Biochemist: Which surface does this minibinder cover? The target is a YCII-related domain-containing protein from Hyphomicrobiales, possibly just one domain of it.

Target sequence: MPHFAAIGFDHPPHSMHLRDRHRPEHRRFVLDNVAPIRMTGAMRDAHGNQCGTIYVFEAGSEAEVWEWVRNEPFYVNGVYETMRVVEWSPAYNLLEKRDWPT

Starting binder: SLTPKEALLKVALDAYKELFDKNGGKVNYDDFRKGVIARAKEAVKKNPQAKKLKKLLDDYDKSGKLKDIFDQLERLGQ

Predicted starting complex, target first:
């Protein structure tokens, strides 16, 4: 099954006020829809502020990834200035793997 | 069918989400741990084959791996 990178960049310098406001909704959505996620985490600037989000999804198509992203509260509430979704080829992974069953 | 590890992760996720919703987004480890244990015990009552899940949970609880799962869930969507 294909993999996709979905990378959101906050409005400069960051969207922390929107992240803080919508974090509970975002966390609930991610917990409820975790199955396709293989990796995720916050990007941080030199001051430690969250300034973007990286996802790696396993999904059948880019369209399925955009369906997930488009309903995700940070995306919906304008946290990101840009969101890029591109197919990604796994090559090497030393991060701990967890597979959430559906 | 789920492997014991997959079943444990599903039980952990379900226990976390229940507490997350109940407590306004805040989850403490002791309640999470109790919730996972209770769900595993109920699974064994309904299906004796879930004994492998219960054994794996007991091992994870003793080794600190259950706390590692909790910490990962705490970071998810931050």
């Amino acid at each position: 099954m294909p993999h996709f990178a979905a990378i959101g960049f906050d409005h400069p310098p960051h969207s922390m006020h929107l992240r803080d406001r919508h974090r509970p909704e975002h966390r609930r959505f991610v917990l409820d829809n975790v199955a396709p996620i293989r990796m995720t985490g916050a990007m941080r600037d030199a001051h430690g502020n969250q300034c973007g989000t990286i996802y790696v999804f396993e999904a059948g198509s880019e369209a399925e990834v955009w369906e997930w992203v488009r309903n995700e509260p940070f995306y919906v509430n304008g946290v990101y200035e840009t969101m890029r979704v591109v197919e990604w080829s796994p090559a090497y992974n030393l991060l701990e793997k967890r597979d959430w069953p559906t | 069918s789920l492997t014991p590890k997959e079943a444990l992760l599903k039980v952990a996720l379900d226990a976390y989400k229940e507490l997350f919703d109940k407590n306004g987004g805040k989850v403490n480890y002791d309640d999470f741990r109790k919730g996972v244990i209770a769900r595993a015990k109920e699974a064994v009552k309904k299906n004796p084959q879930a004994k492998k899940l219960k054994k794996l949970l007991d091992d994870y609880d003793k080794s600190g791996k259950l706390k590692d799962i909790f910490d990962q869930l705490e970071r998810l969507g931050q």

Structural biologist: It covers a target helix bearing R23, R27, R28, V30, L31 and D32, nearby V34 and Q50, and a loop containing R98, W100 and P101. The surface mixes charged and hydrophobic side chains, and the binder meets it mainly with helix 1, helix 4 and its C-terminal tail. All the structures here are computed, as is every verdict on whether a change helps, harms or preserves binding; nothing is measured. Each step is compared with the baseline, the best design so far.

Biochemist: The first step pairs D61→E in binder helix 3 with Q78→D at the C-terminus. What happens?

Structural biologist: The predicted effect is neutral, so the baseline stays. Position 61 makes no lasting contact with the target in either form. D78 keeps the backbone hydrogen bonds that Q78 makes with target R23 and Q50, and adds a salt bridge to R23. An exposed ion pair may gain little, since water already solvates both charges well.

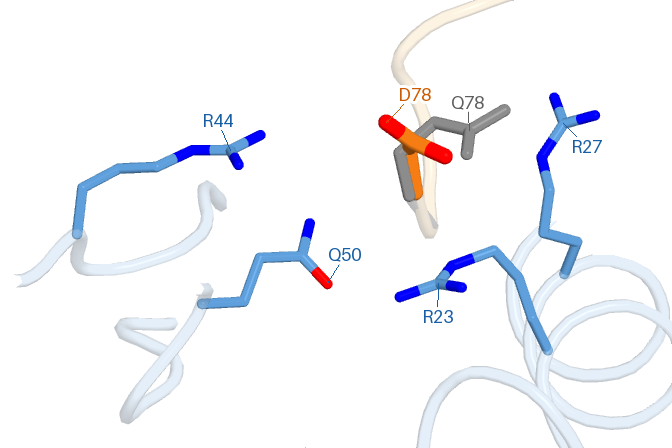
Q78→D beside target R23, R27, R44 and Q50, with the old side chain in gray, the new one in orange and target residues in blue. Here and below, any dashes link polar atoms that lie close in one sampled model; the text follows the consensus of the predictions, so the two can differ.

Biochemist: What about G25→R, in the loop after binder helix 1?

Structural biologist: That is predicted to weaken binding, and it is dropped. The glycine only grazes target R27. The arginine lies against target P24 and E25 and forms a salt bridge with E25, but binder F20 loses its contact with target L31. Glycine allows backbone angles that other residues resist, so replacing it may disturb the loop and the neighboring helix.

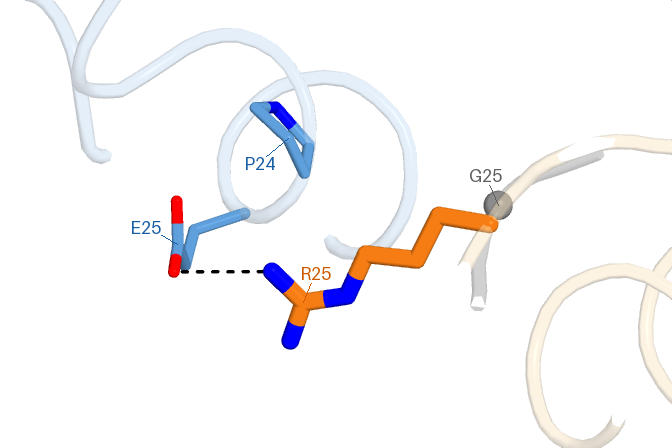
G25→R with target P24 and E25.

Biochemist: And E74→D, in binder helix 4?

Structural biologist: It is computed to be favorable, and D74 joins the baseline. Both residues hydrogen-bond to target R27 through the backbone, so the contacts don't explain the gain. The substitution keeps the negative charge and shortens the side chain by one methylene.

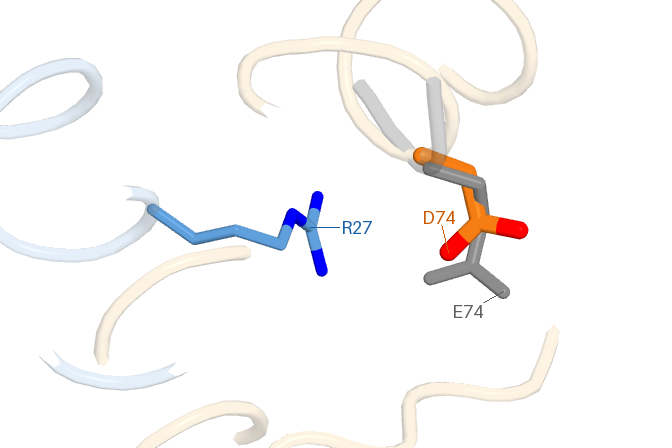
E74→D with target R27.

Biochemist: How does L76→F, in the binder's tail, fare?

Structural biologist: This variant is less likely to bind, by the model, so leucine stays. L76 makes a backbone hydrogen bond to target R27 and rests against target V30 and V34. Phenylalanine keeps all that and also reaches target L31 and W100. The patch is hydrophobic, but a rigid ring may fit it less comfortably than leucine does, even while touching more of it.

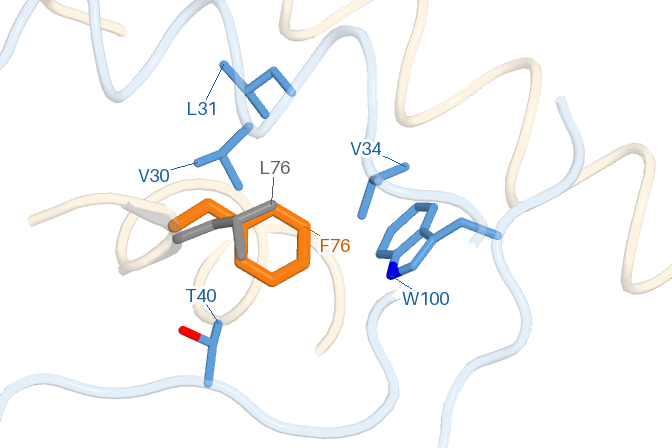
L76→F among target V30, L31, V34, T40 and W100.

Biochemist: What does K55→A do in binder helix 3?

Structural biologist: It is predicted to be tolerated, with no real gain, and is not carried forward. Neither lysine nor alanine has a steady contact with the target, which probably explains why removing the charge matters so little.

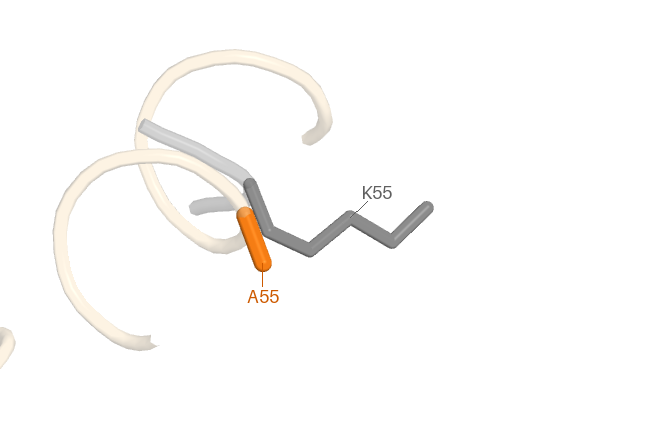
K55→A, with no target residue close enough to be drawn.

Biochemist: Back in the binder's tail, what about L76→Y?

Structural biologist: The predicted effect is strongly negative, and the baseline keeps leucine. Tyrosine retains the backbone bond to target R27 and the contacts with V30 and V34. It also touches target L31, T40 and W100, and hydrogen-bonds to W100. I infer the same difficulty with bulk as for phenylalanine, plus the cost of taking a hydroxyl out of water, which the new bond may not repay.

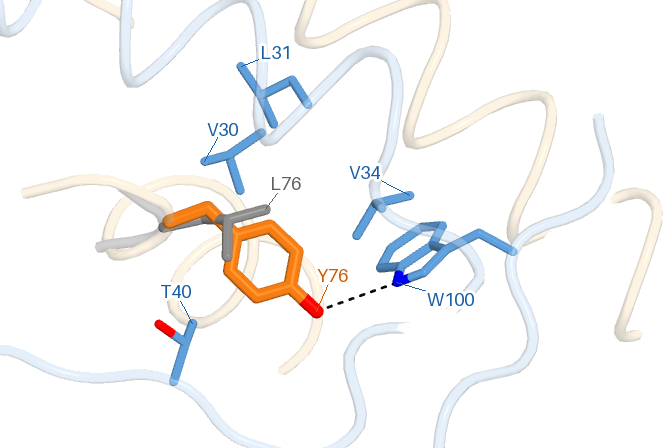
L76→Y among target V30, L31, V34, T40 and W100.

Biochemist: Suppose Y16→K in binder helix 1 comes together with L76→V?

Structural biologist: The pair is predicted to be severely damaging and is discarded. In the baseline, Y16 hydrogen-bonds to target R27 and leans on L31, while L76 covers target V30 and V34. The variant has no reliable docked arrangement, so its contacts are unknown. Lysine would bring positive charge near R27 and valine would have less reach, but their shares of the loss can't be separated.

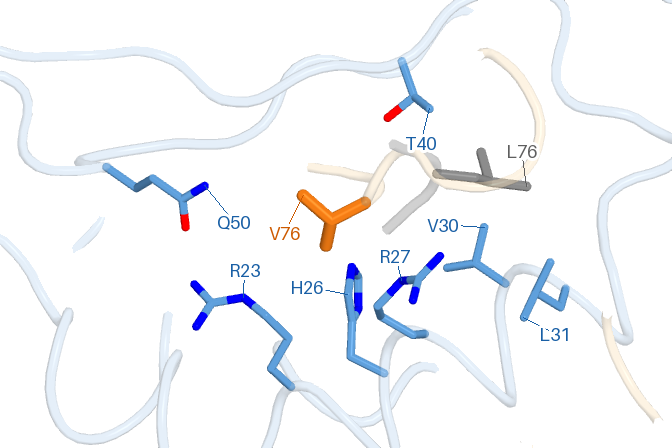
L76→V, laid onto the earlier design's pose, with target R23, H26, R27, V30, L31, T40 and Q50.

Biochemist: And Y16→F with L76→K, at the same binder positions?

Structural biologist: That is computed to be highly unfavorable, so neither is kept. Again the model cannot place the binder with confidence. Phenylalanine lacks the hydroxyl that could bond to target R27, and lysine would put a charge against hydrophobic V30 and V34 on the target. Either could contribute, so this doesn't show that the hydroxyl is essential.

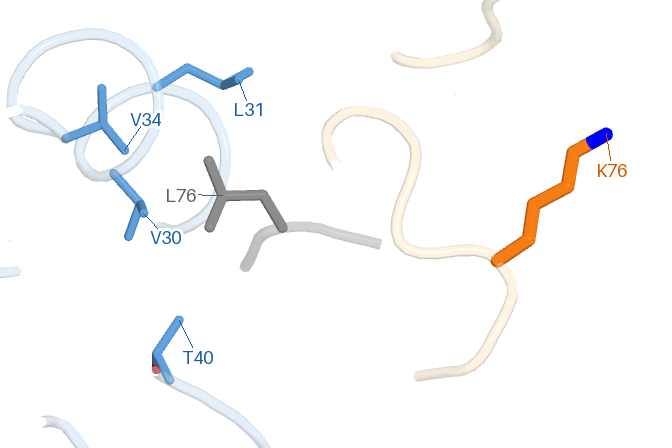
L76→K, laid onto the earlier design's pose, with target V30, L31, V34 and T40.

Biochemist: What comes of L13→M and E18→K, both in binder helix 1?

Structural biologist: Together they are predicted to strengthen binding, and both enter the baseline alongside D74. L13 touches target W100, whereas the longer, more flexible methionine touches both W100 and L31. Position 18 has no lasting target contact before or after. Nearby, binder K17 gains close contact with target R28 and D32, and binder F20 with target P24. Helix 1 may be seating more snugly, though neither substitution can take the credit alone.

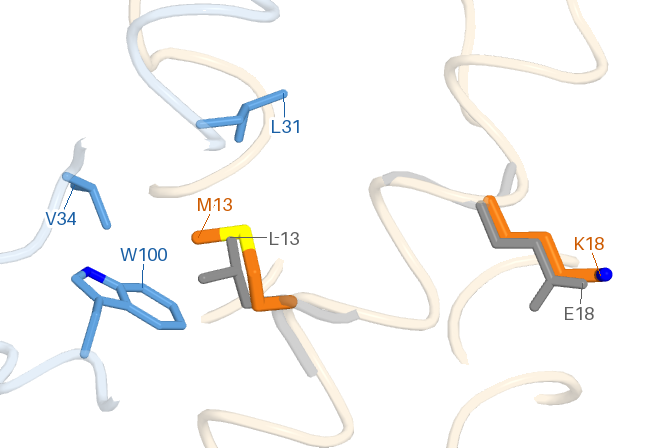
L13→M and E18→K, with target L31, V34 and W100.

Biochemist: Further along that helix, what does D21→R do?

Structural biologist: The binder becomes far less likely to bind, by the model, and the aspartate stays. D21 forms a salt bridge with target R28, and with arginine there no dependable pose emerges. The likely reason is that an attraction is replaced by two positive charges facing each other.

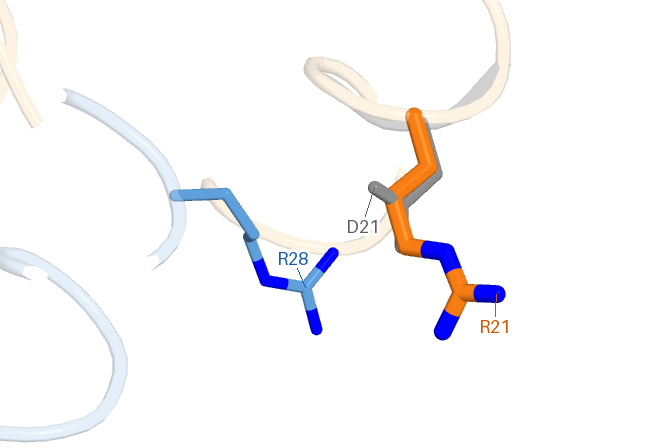
D21→R, laid onto the earlier design's pose, with target R28.

Biochemist: How about E6→F with F20→D, also in binder helix 1?

Structural biologist: This step is predicted to weaken binding greatly and is set aside. By now E6 only brushes target P101, whereas F20 lies across target P24, R27, R28 and L31. The variant's placement is too uncertain to give contacts. I suspect the lost ring, since aspartate cannot cover leucine, proline and the aliphatic parts of arginines in the same way, but the pairing leaves that unproven.

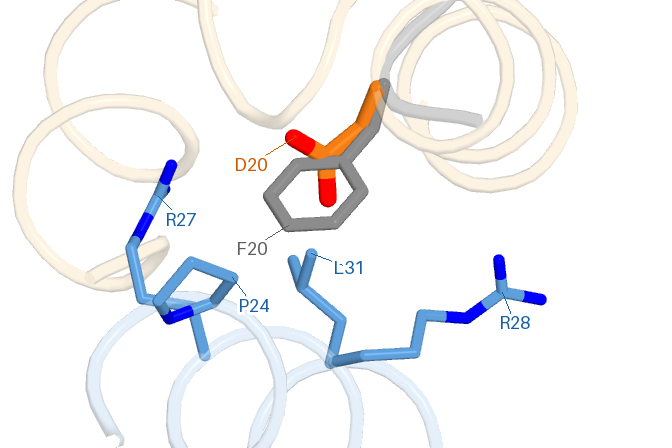
F20→D, laid onto the earlier design's pose, with target P24, R27, R28 and L31.

Biochemist: What if the binder takes Y16→E and L73→Y?

Structural biologist: The predicted effect is large and negative, leaving the baseline as it is. Y16 normally engages target R27 and L31, and L73, in helix 4, bonds to target R27 through its backbone and nestles against W100. No trustworthy complex is predicted for the variant. Glutamate might suit R27 but would cover L31 poorly, and tyrosine might crowd W100; either could be responsible.

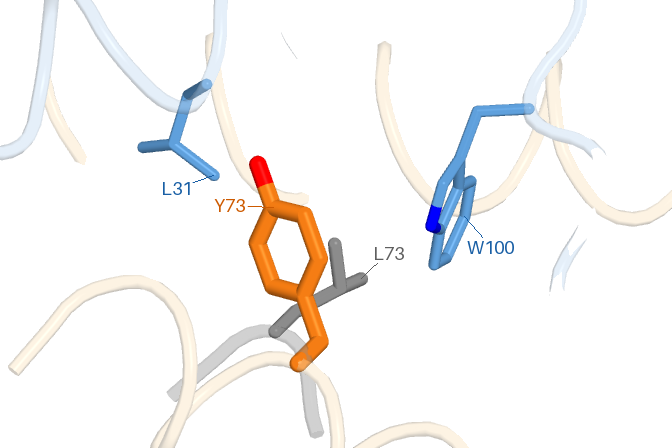
L73→Y, laid onto the earlier design's pose, with target L31 and W100.

Biochemist: And R33→K in binder helix 2 with I69→V in helix 4?

Structural biologist: Predicted binding is essentially unchanged, and the pair is not adopted. Position 33 makes no steady target contact with either side chain. I69 just skims target R98 and W100, and the smaller valine loses that touch, while binder Q72 gains a hydrogen bond to the backbone of target D99. These look like conservative changes at or beyond the rim of the interface.

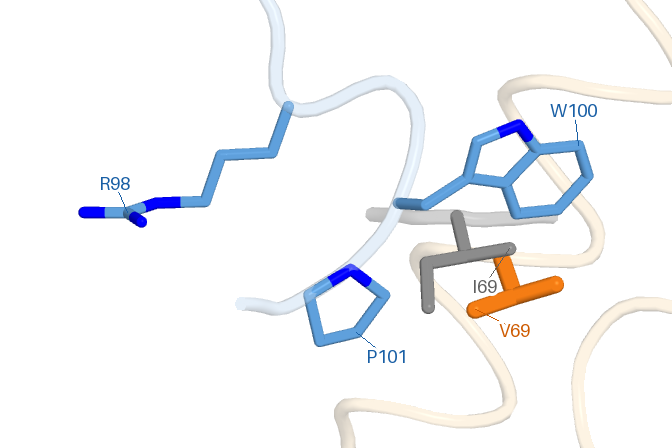
I69→V with target R98, W100 and P101.

Biochemist: What happens when the binder combines E6→H with L76→Y?

Structural biologist: It is computed to be very unfavorable, and both are left out. E6 has only its glancing contact with target P101, while L76 engages target R27, V30 and V34. The model finds no convincing pose for the variant. Tyrosine alone at 76 is predicted to be very damaging in the earlier baseline, so it may suffice here; histidine's own effect is unknown.

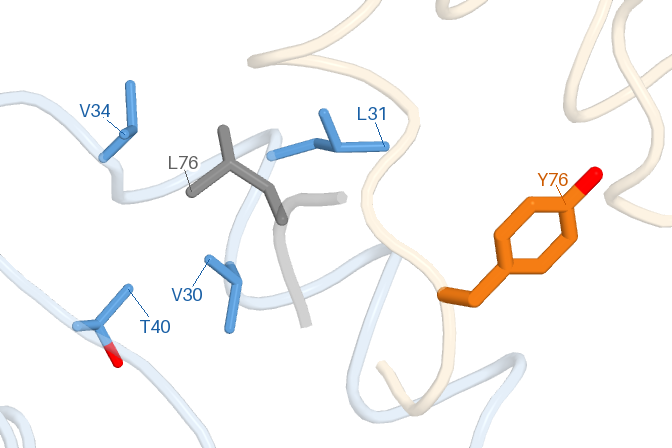
L76→Y, laid onto the earlier design's pose, with target V30, L31, V34 and T40.

Biochemist: What about the isomer swap L73→I in binder helix 4?

Structural biologist: It is predicted to be damaging, so L73 remains. Isoleucine keeps the backbone bond to target R27 but loses leucine's contact with target W100. Binder K17 also loses its close packing against target D32, and a new salt bridge between binder D68 and target R98 evidently doesn't compensate. Isoleucine branches nearer the backbone, which may keep it from meeting the tryptophan ring.

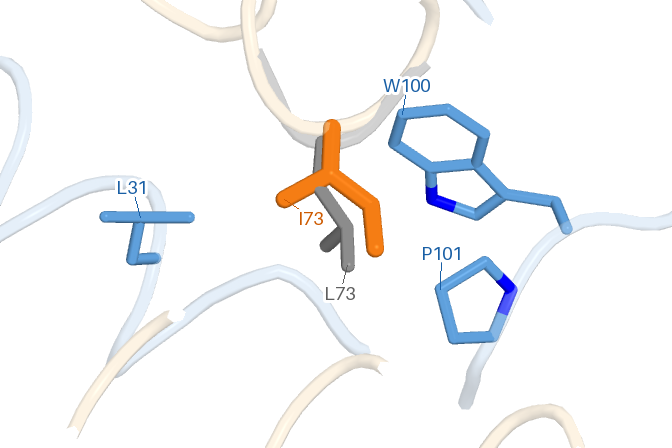
L73→I with target L31, W100 and P101.

Biochemist: And D21→S in binder helix 1?

Structural biologist: The model makes it less likely to bind, and D21 is retained. The salt bridge to target R28 becomes a hydrogen bond. Binder M13 also loses contact with target L31, and binder K17 its packing against target R28 and D32. With serine costly and arginine much more so, the negative charge here appears to help hold helix 1 in place.

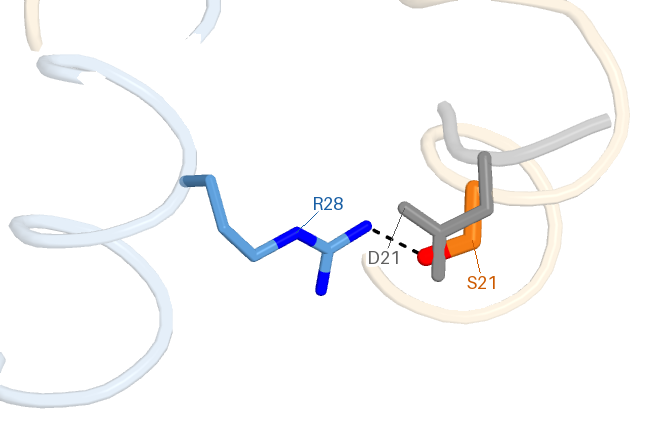
D21→S with target R28.

Biochemist: Which design is best overall, then?

Structural biologist: The one carrying L13→M, E18→K and E74→D. It is predicted to bind far better than the starting design, with a confidently modelled interface.

Final binder: SLTPKEALLKVAMDAYKKLFDKNGGKVNYDDFRKGVIARAKEAVKKNPQAKKLKKLLDDYDKSGKLKDIFDQLDRLGQ

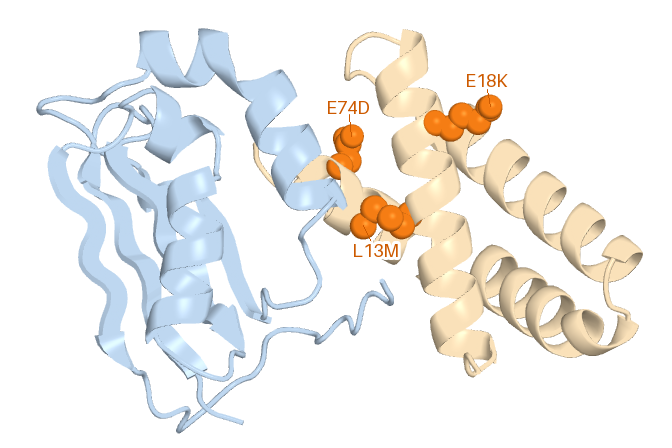
The whole final complex, with the target in pale blue, the binder in pale orange and side chains that differ from the start as orange spheres.

Biochemist: So what does this target want from a binder?

Structural biologist: The predictions favor hydrophobic side chains that fit closely: binder L9, M13 and L73 against target W100, and L76 against target V30 and V34. Methionine at 13 is supported only together with K18. Binder Y16 and F20 lay rings over the target helix around R27 and L31, though neither is changed in isolation.

Around that core, they favor an acid at binder 21 facing target R28, and the model pairs binder K17 with target D32 and binder Q72 with target R98. The binder backbone at 73, 74 and 76 holds target R27, with aspartate preferred to glutamate at 74, and the backbone at 78 meets target R23 and Q50.

They disfavor aromatic rings at binder 76, isoleucine at 73, arginine in place of G25, and removing or especially reversing the charge at 21. Extra contacts alone are a poor guide, since on this surface the predictions seem to reward fitting shape and matching charge.